Shaping a nanobody against the flagellar chaperone FliS

The target is FliS from Nitrospirota, a secretion chaperone that escorts flagellin before its export.

Target sequence: MKNEAVTQYRENNIASASPEETVLMLYNGAIKFLRDALGEVGRNTENKIILIDKSLKIIEYLQSCLNMEKGGEIAHNLNDLYDYIMVQITRANFKNDATMINEVIRLLLPIRDAWAEICRKGSRKPSPLPYGGKSEEAQSTKKIAVSV

The binder is a nanobody of 125 residues, numbered sequentially along the chain rather than by an antibody scheme.

Starting sequence: QVQLVESGGGSVQAGGSLRLSCAASGYTSSINAYGWFRQAPGKEREGVAALNIRAGLTYYADSVKGRFTVSLDNAKNTVYLQMNSLKPEDTALYYCAAAVGKSKYAVFYPGNAYWGQGTQVTVSA

Predicted structure:
Amino acid sequence: MKNEAVTQYRENNIASASPEETVLMLYNGAIKFLRDALGEVGRNTENKIILIDKSLKIIEYLQSCLNMEKGGEIAHNLNDLYDYIMVQITRANFKNDATMINEVIRLLLPIRDAWAEICRKGSRKPSPLPYGGKSEEAQSTKKIAVSV
Amino acid sequence: QVQLVESGGGSVQAGGSLRLSCAASGYTSSINAYGWFRQAPGKEREGVAALNIRAGLTYYADSVKGRFTVSLDNAKNTVYLQMNSLKPEDTALYYCAAAVGKSKYAVFYPGNAYWGQGTQVTVSA
């Protein structure tokens, strides 16, 4: 079954996004869902849970796209960070804890900003990014949310 | 489809213990998390304890941490809630939930969870 949250976000942007822009869009989507969930704490618990699940699925997808073979220490560090983030999101949701949701957002923002900087510079070469080297010719890198 | 049957509820004095059981049947291989929820009269249902199978994680509401323990017997497809040092505020209808899917980290919501009928726990002062 496809990751519905990732698919929904990608379909809105698929025609124009570079691989780096796709990663940035995924970070923005995860953060947006967490911010929307934060607004539902104490107001609409079921909607909060749905939004949390969408954010979890985006982070899980980003983790699944890591090139653990060629991405070196950076890929391994991100993999561990994504596990930590997903643990914290899951705990925050179970405890209905807005402070913990905010802490997760604060962890994601610097990473998102780093990807925004990469996109602003307009570099098309793969940097030593943890998603590089997962080129899938049959999948067309511009059509999937997988980094080069 | 997954079916869940809770048992082990009852009445107990404050300071006592109970062990709840939740037997899962049907397509149990699709379950990636179990949870215990409770609802006291006039209150919203709240999470008590949960176990994420693939992640190997347990988590607890602050109000029960250190007193309650969730565990899973995979061979019996049965999740347990050991409740120690019970307080009158633990009085509630306790529900078992099972989330289905392939995600490592699962949450419980109407689209991905099955629920039991509940078992009553009453703690007298």

The site is helical, with target residues from Thr45 to Glu60 and from Asp83 to Lys95. The nanobody meets it mainly through CDR2 and CDR3. All structures and binding effects here are computed, not measured. Every mutation is in the binder, and each mutant is built on and compared with the reference, the best design so far.

1. What does Y105Q+V107E do in CDR3? It is predicted to bind far worse. In the reference, Tyr105 hydrogen-bonds to the target's Asp83 and rests on Met86 and Val87, while Val107 lies against Ile49 and Asp53. The mutant cannot be placed reliably, but losing a ring and bringing a carboxylate toward Asp53 are both plausible costs.

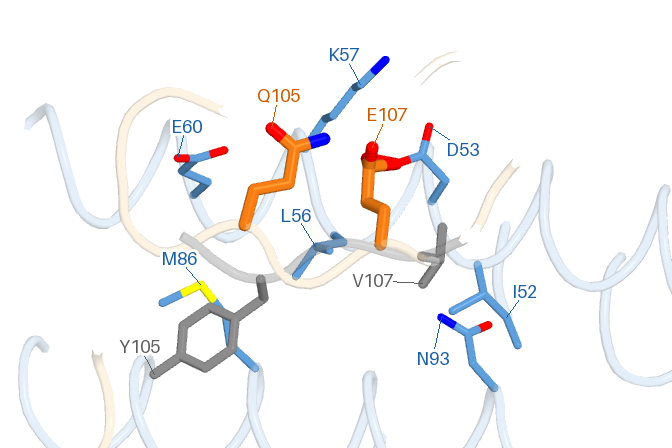
Y105Q+V107E near target Asp53, Leu56 and Met86, with old side chains gray, new ones orange and target residues blue. The close-ups each come from a single predicted structure, whose polar contacts are dashed; the discussion ignores those that don't recur across predictions.

2. How does S103L fare? This CDR3 mutation is predicted to impair binding. Ser103 hydrogen-bonds to the target's Glu60, whereas leucine only leans on Lys57 and Glu60. Binder Val107 gains contact with target Asn93, but that apparently does not repay the lost bond.

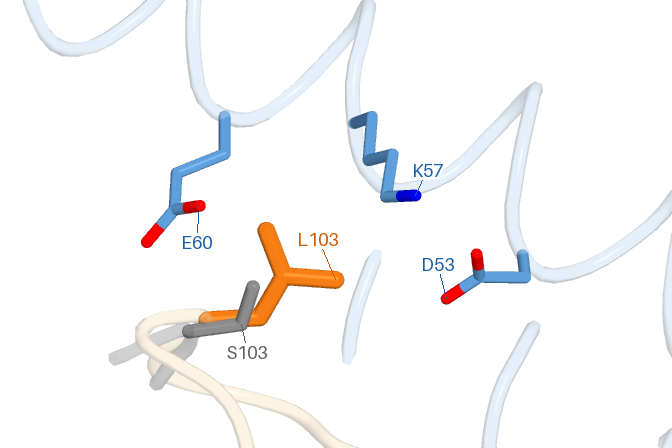
S103L with target Asp53, Lys57 and Glu60.

3. What comes of Y105K+A106Y? The pair is predicted to be very damaging, and no dependable pose emerges. Lysine removes the ring that covers the target's Met86 and Val87, and tyrosine adds bulk where Ala106 only grazes target Thr90. Either could be responsible.

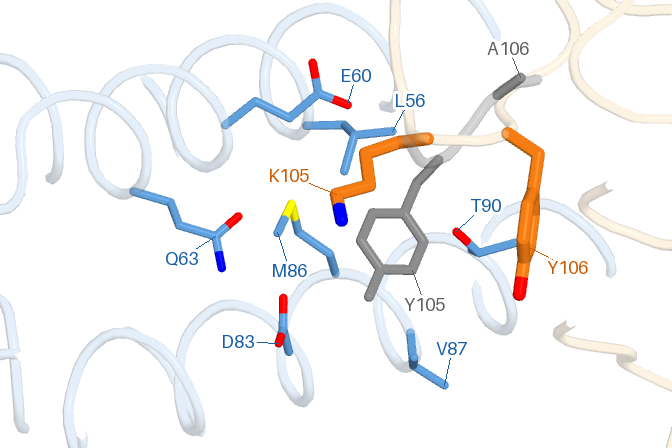
Y105K+A106Y with target Asp83, Met86, Val87 and Thr90.

4. How does CDR3 respond to A99R+S103G+V107I+F108V? The set is computed to be strongly unfavorable. Arg99, replacing an alanine with no stable contact, forms a salt bridge to the target's Asp53 but sits near the like-charged Lys57. Gly103 loses the bond to Glu60, Ile107 shifts from Ile49 and Asp53 to Thr90 and Phe94, and Val108 gives up a faint touch on Ile49. A new salt bridge does not guarantee a gain.

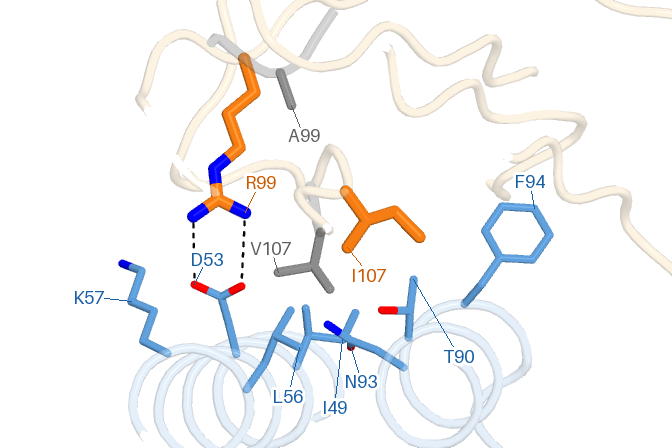
V107I and A99R with target Ile49, Asp53, Lys57, Thr90 and Phe94.

5. What happens in CDR2 with L57G+Y59H? The mutant is predicted to bind worse. Tyr59 lies on the target's Thr90 and Phe94; histidine keeps Phe94, hydrogen-bonds to Thr90 and reaches Arg91. Glycine, however, removes the binder's Leu57 contact with target Val87, which may be the greater cost.

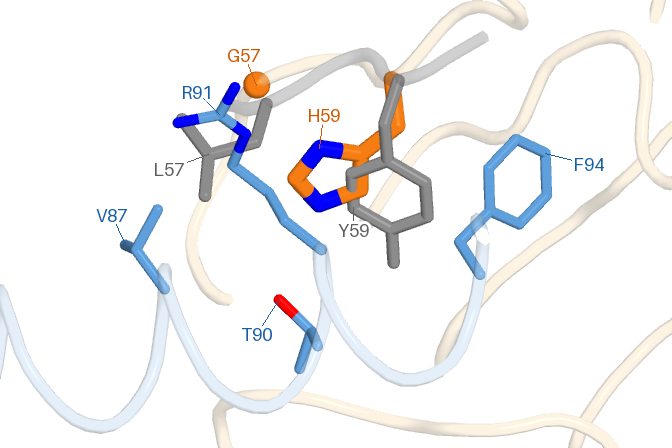
Y59H+L57G with target Val87, Thr90, Arg91 and Phe94.

6. What is the effect of L57V+S103K+K104T+A106L? It is predicted to destabilize the complex severely. The mutations alter the binder residues that contact target Val87, Glu60 and Thr90, and remove the Lys104 salt bridge to target Asp83. With no trustworthy pose, the blame cannot be divided.

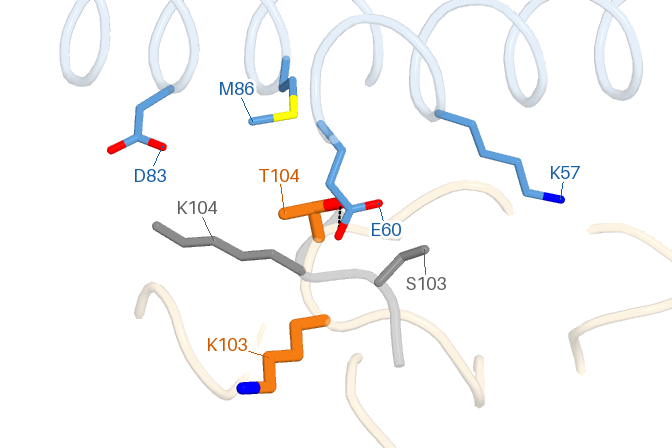
K104T and S103K with target Lys57, Glu60, Asp83 and Met86.

7. What does Y59N do alone? It is predicted to improve binding and becomes the reference. Asparagine keeps the target's Phe94 and exchanges Thr90 for Arg91, while binder Leu57 takes over the Thr90 contact. The smaller side chain may let CDR2 settle more comfortably against the helix.

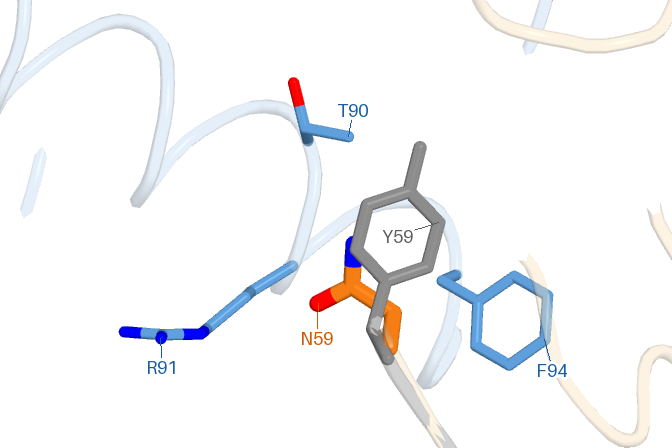
Y59N with target Thr90, Arg91 and Phe94.

8. How do the larger rings of Y105W+Y109W fare? They are computed to be unfavorable. Trp105 keeps the target's Met86 and Val87 and adds Leu56, but loses the hydrogen bond to Asp83. Trp109 keeps Ile49 and Ile50 but loses the tyrosine's packing and hydrogen bond with Asp53. Extra nonpolar surface does not seem to make up the difference.

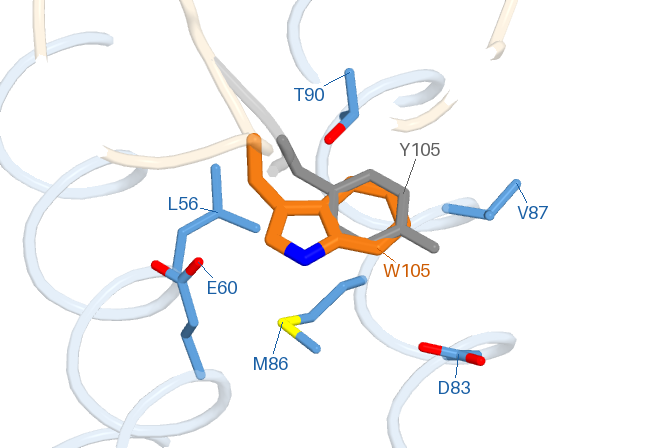
Y105W with target Leu56, Asp83, Met86 and Val87.

9. What follows from N59D+F108V? The pair is predicted to impair binding. Asp59 touches the target's Arg91 and Phe94 as asparagine does, without forming a salt bridge, and position 108 trades a faint contact with Ile49 for one with Asn93. Elsewhere, binder Lys104 loses its links to target Glu60 and Asp83, a plausible cost that cannot be traced to either mutation.

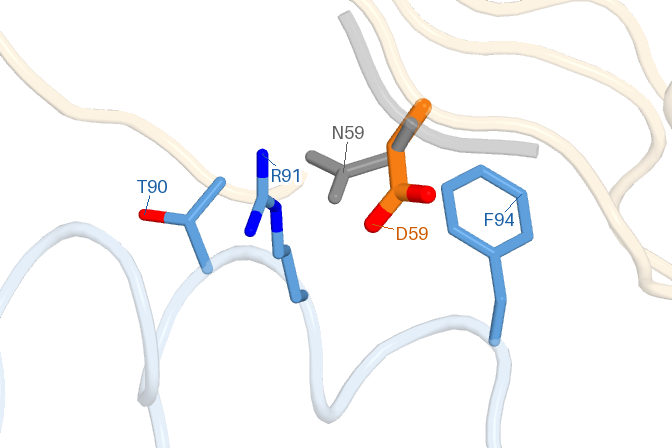
N59D with target Thr90, Arg91 and Phe94.

10. What does S103Y+K104Y+F108I+P110R change? It is predicted to be tolerated, without clear gain, so the reference stays. Tyr103 drops the hydrogen bond to the target's Glu60 but bonds to the Lys2 backbone and lies against Asn3, Lys57 and Glu60. Tyr104 keeps its backbone bond to Glu60 and loses the Asp83 salt bridge. Arg110 adds a backbone bond to Glu46, and Ile108 remains marginal. Gains and losses appear to cancel.

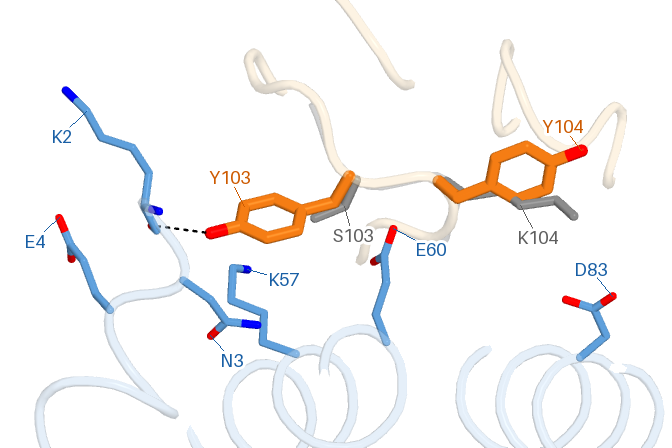
S103Y and K104Y with target Lys2, Asn3, Lys57, Glu60 and Asp83.

11. Where does N59Y+V107F lead? This mutant is predicted to bind much worse. Tyr59 returns to the target's Thr90, and binder Leu57 loses that contact. Phe107 leaves Ile49 and spreads over Ile52, Asp53, Leu56, Ile89, Thr90 and Asn93. Undoing Y59N probably contributes, and the ring may crowd the space between the helices, but the broader contact does not itself explain the drop.

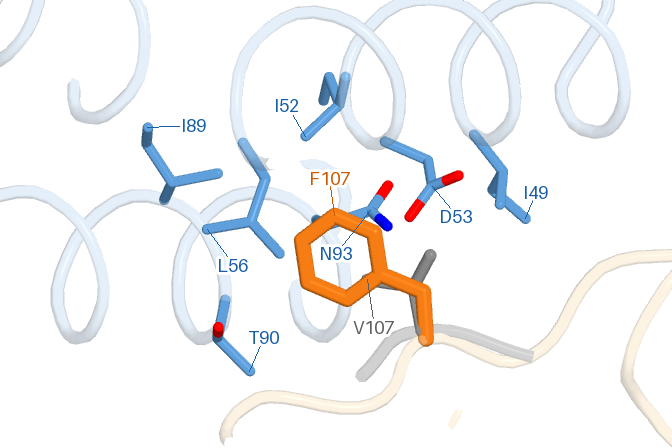
V107F with target Ile52, Asp53, Leu56, Ile89, Thr90 and Asn93.

12. Does K102P matter? It is predicted to leave binding about the same and is not kept. Lys102 in CDR3 only brushes the target's Glu60, and proline makes no lasting contact, so little is at stake.

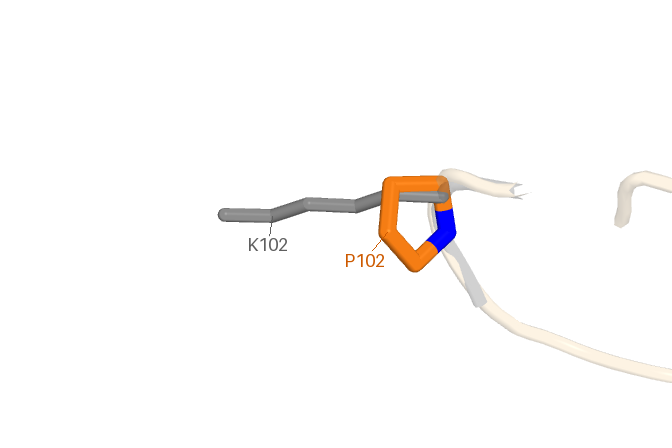
K102P, with no target residue close enough to be drawn.

13. How does K104N+Y105H compare? It is predicted to destabilize the complex. Asn104 loses both the backbone bond to the target's Glu60 and the salt bridge to Asp83. His105 covers Leu56, Met86 and Val87 but makes no hydrogen bond to Asp83. That carboxylate is left without either partner, a likely reason for the decline.

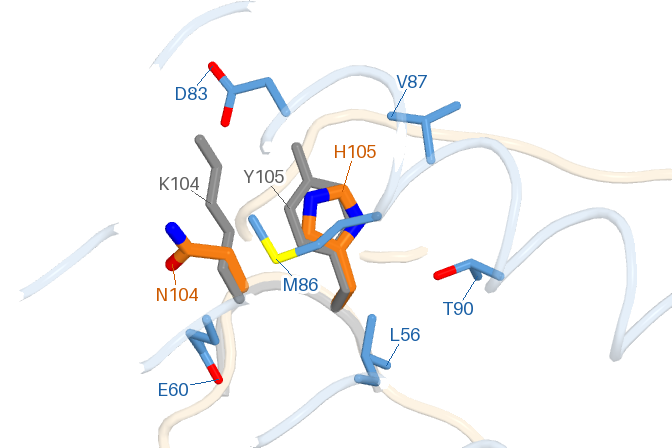
K104N+Y105H with target Leu56, Glu60, Asp83, Met86 and Val87.

14. What about N59K+S103V? It is computed to be highly unfavorable and yields no credible pose. Lysine would bring a positive charge near the target's Arg91, and valine cannot make the serine's hydrogen bond to Glu60. Both explanations remain conjecture.

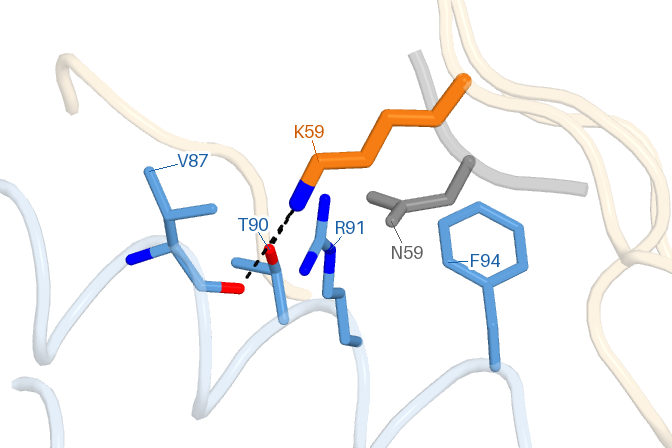
N59K with target Val87, Thr90, Arg91 and Phe94.

15. What does S103R+Y109L do? It is predicted to be advantageous and becomes the reference. Arg103 replaces the serine's hydrogen bond with salt bridges to the target's Asp53 and Glu60, despite lying against the positive Lys57. Leu109 keeps the packing on Ile49, Ile50 and Asp53 without the hydrogen bond. Binder Phe37 gains target Phe94 and Tyr105 gains Leu56, while Lys104 loses its backbone bond to Glu60. Arginine may take over as the polar partner of Asp53, though neither mutation is tested alone.

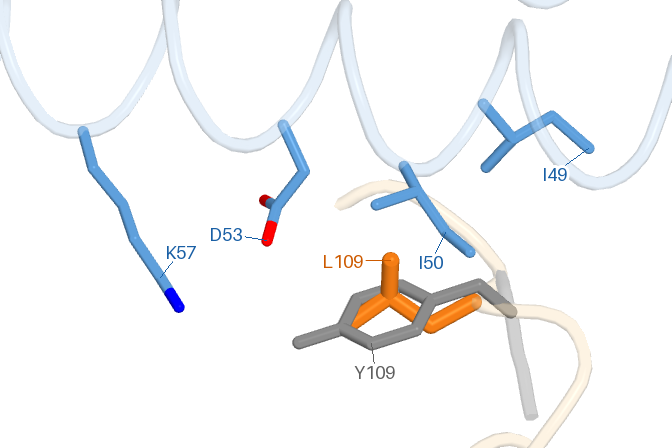
Y109L with target Ile49, Ile50, Asp53 and Lys57.

16. What results from R103K+Y105M+F108L+L109H? The set is predicted to impair binding greatly. Lys103 keeps the charge but forms neither salt bridge, merely resting on the target's Glu60. Met105 loses Leu56 and the Asp83 bond, His109 loses Asp53, and Leu108 hardly engages. Binder Asn59 also loses a hydrogen bond to target Arg91, and Phe37 leaves Phe94. The damage is probably shared.

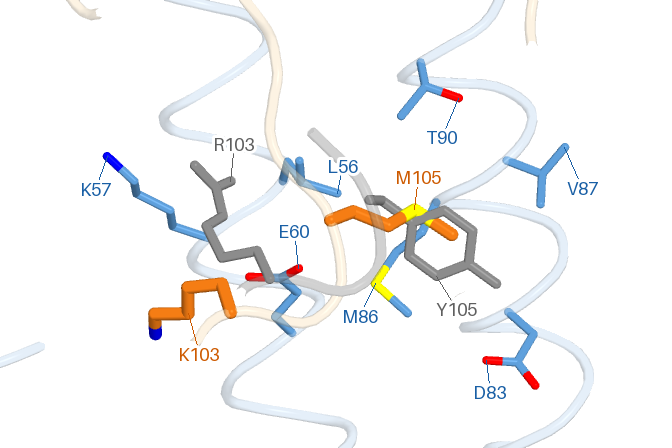
Y105M and R103K with target Leu56, Glu60, Asp83, Met86 and Val87.

17. How does L109F perform? It is predicted to bind worse. Phenylalanine keeps the target's Ile49 and Asp53 but loses Ile50, and binder Phe37 slips off target Phe94. The flat ring appears to fit here less well than branched leucine.

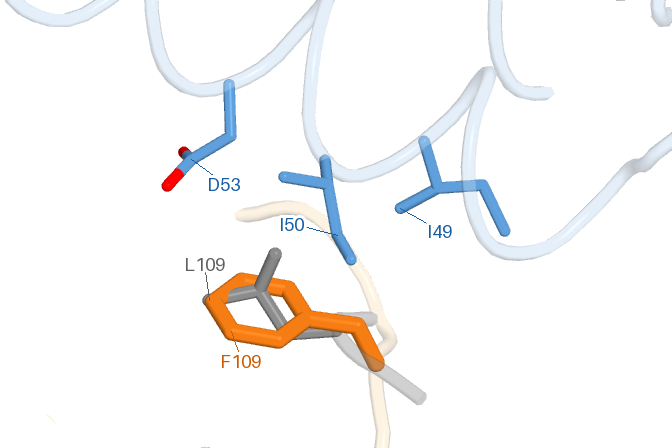
L109F with target Ile49, Ile50 and Asp53.

18. What does A33G+N59I+K102P+V107I bring? It is predicted to stabilize the complex and is kept. Ile59 gives up the hydrogen bond to the target's Arg91 but lies along Thr90, Arg91, Phe94 and Lys95. Ile107 moves from Ile49 and Asp53 to Leu56, which binder Tyr105 releases. Binder Phe108 gains Phe94 and Pro110 gains Ile50, while Gly33 in CDR1 and Pro102 have no stable target contact. Better nonpolar packing is a reasonable inference, but no single mutation can be credited.

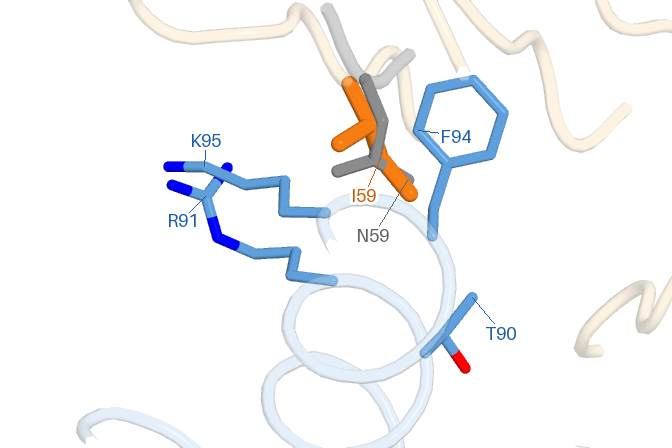
N59I with target Thr90, Arg91, Phe94 and Lys95.

This last mutant is the best overall and is predicted to bind far better than the start, with a confidently modelled interface. It carries A33G+Y59I+K102P+S103R+V107I+Y109L.

Final sequence: QVQLVESGGGSVQAGGSLRLSCAASGYTSSINGYGWFRQAPGKEREGVAALNIRAGLTIYADSVKGRFTVSLDNAKNTVYLQMNSLKPEDTALYYCAAAVGPRKYAIFLPGNAYWGQGTQVTVSA

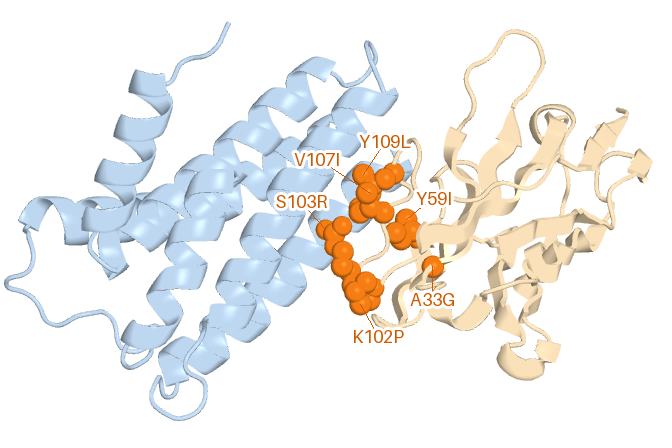
The final complex, with the target pale blue, the binder pale orange and side chains that differ from the start as orange spheres.

What does this target want from a binder? The predictions favor nonpolar packing combined with well-placed partners for its acidic residues. The target's Phe94 is surrounded by binder Phe37, Ala50, Ile59 and Phe108. Binder Leu57 covers target Val87 and Thr90, Ile107 meets Leu56, and Leu109 and Pro110 cover the patch from Glu46 to Asp53. Position 59 does best in designs with a medium-sized, uncharged side chain, and position 109 prefers leucine to phenylalanine.

Among polar contacts, the predictions favor binder Arg103 bridging target Asp53 and Glu60, and Lys104 with Tyr105 holding Asp83, while framework Asp62 pairs with target Lys95. Tyr105 both packs and hydrogen-bonds, and every mutant replacing it is predicted to bind worse, although each also carries other mutations.

The predictions argue against leucine in place of a polar partner at 103 and against leaving Asp83 unpaired. Less certainly, since these appear only in combinations, they disfavor a charge at 59, shortening Leu57, bulk at 106, and an acid or a large ring at 107.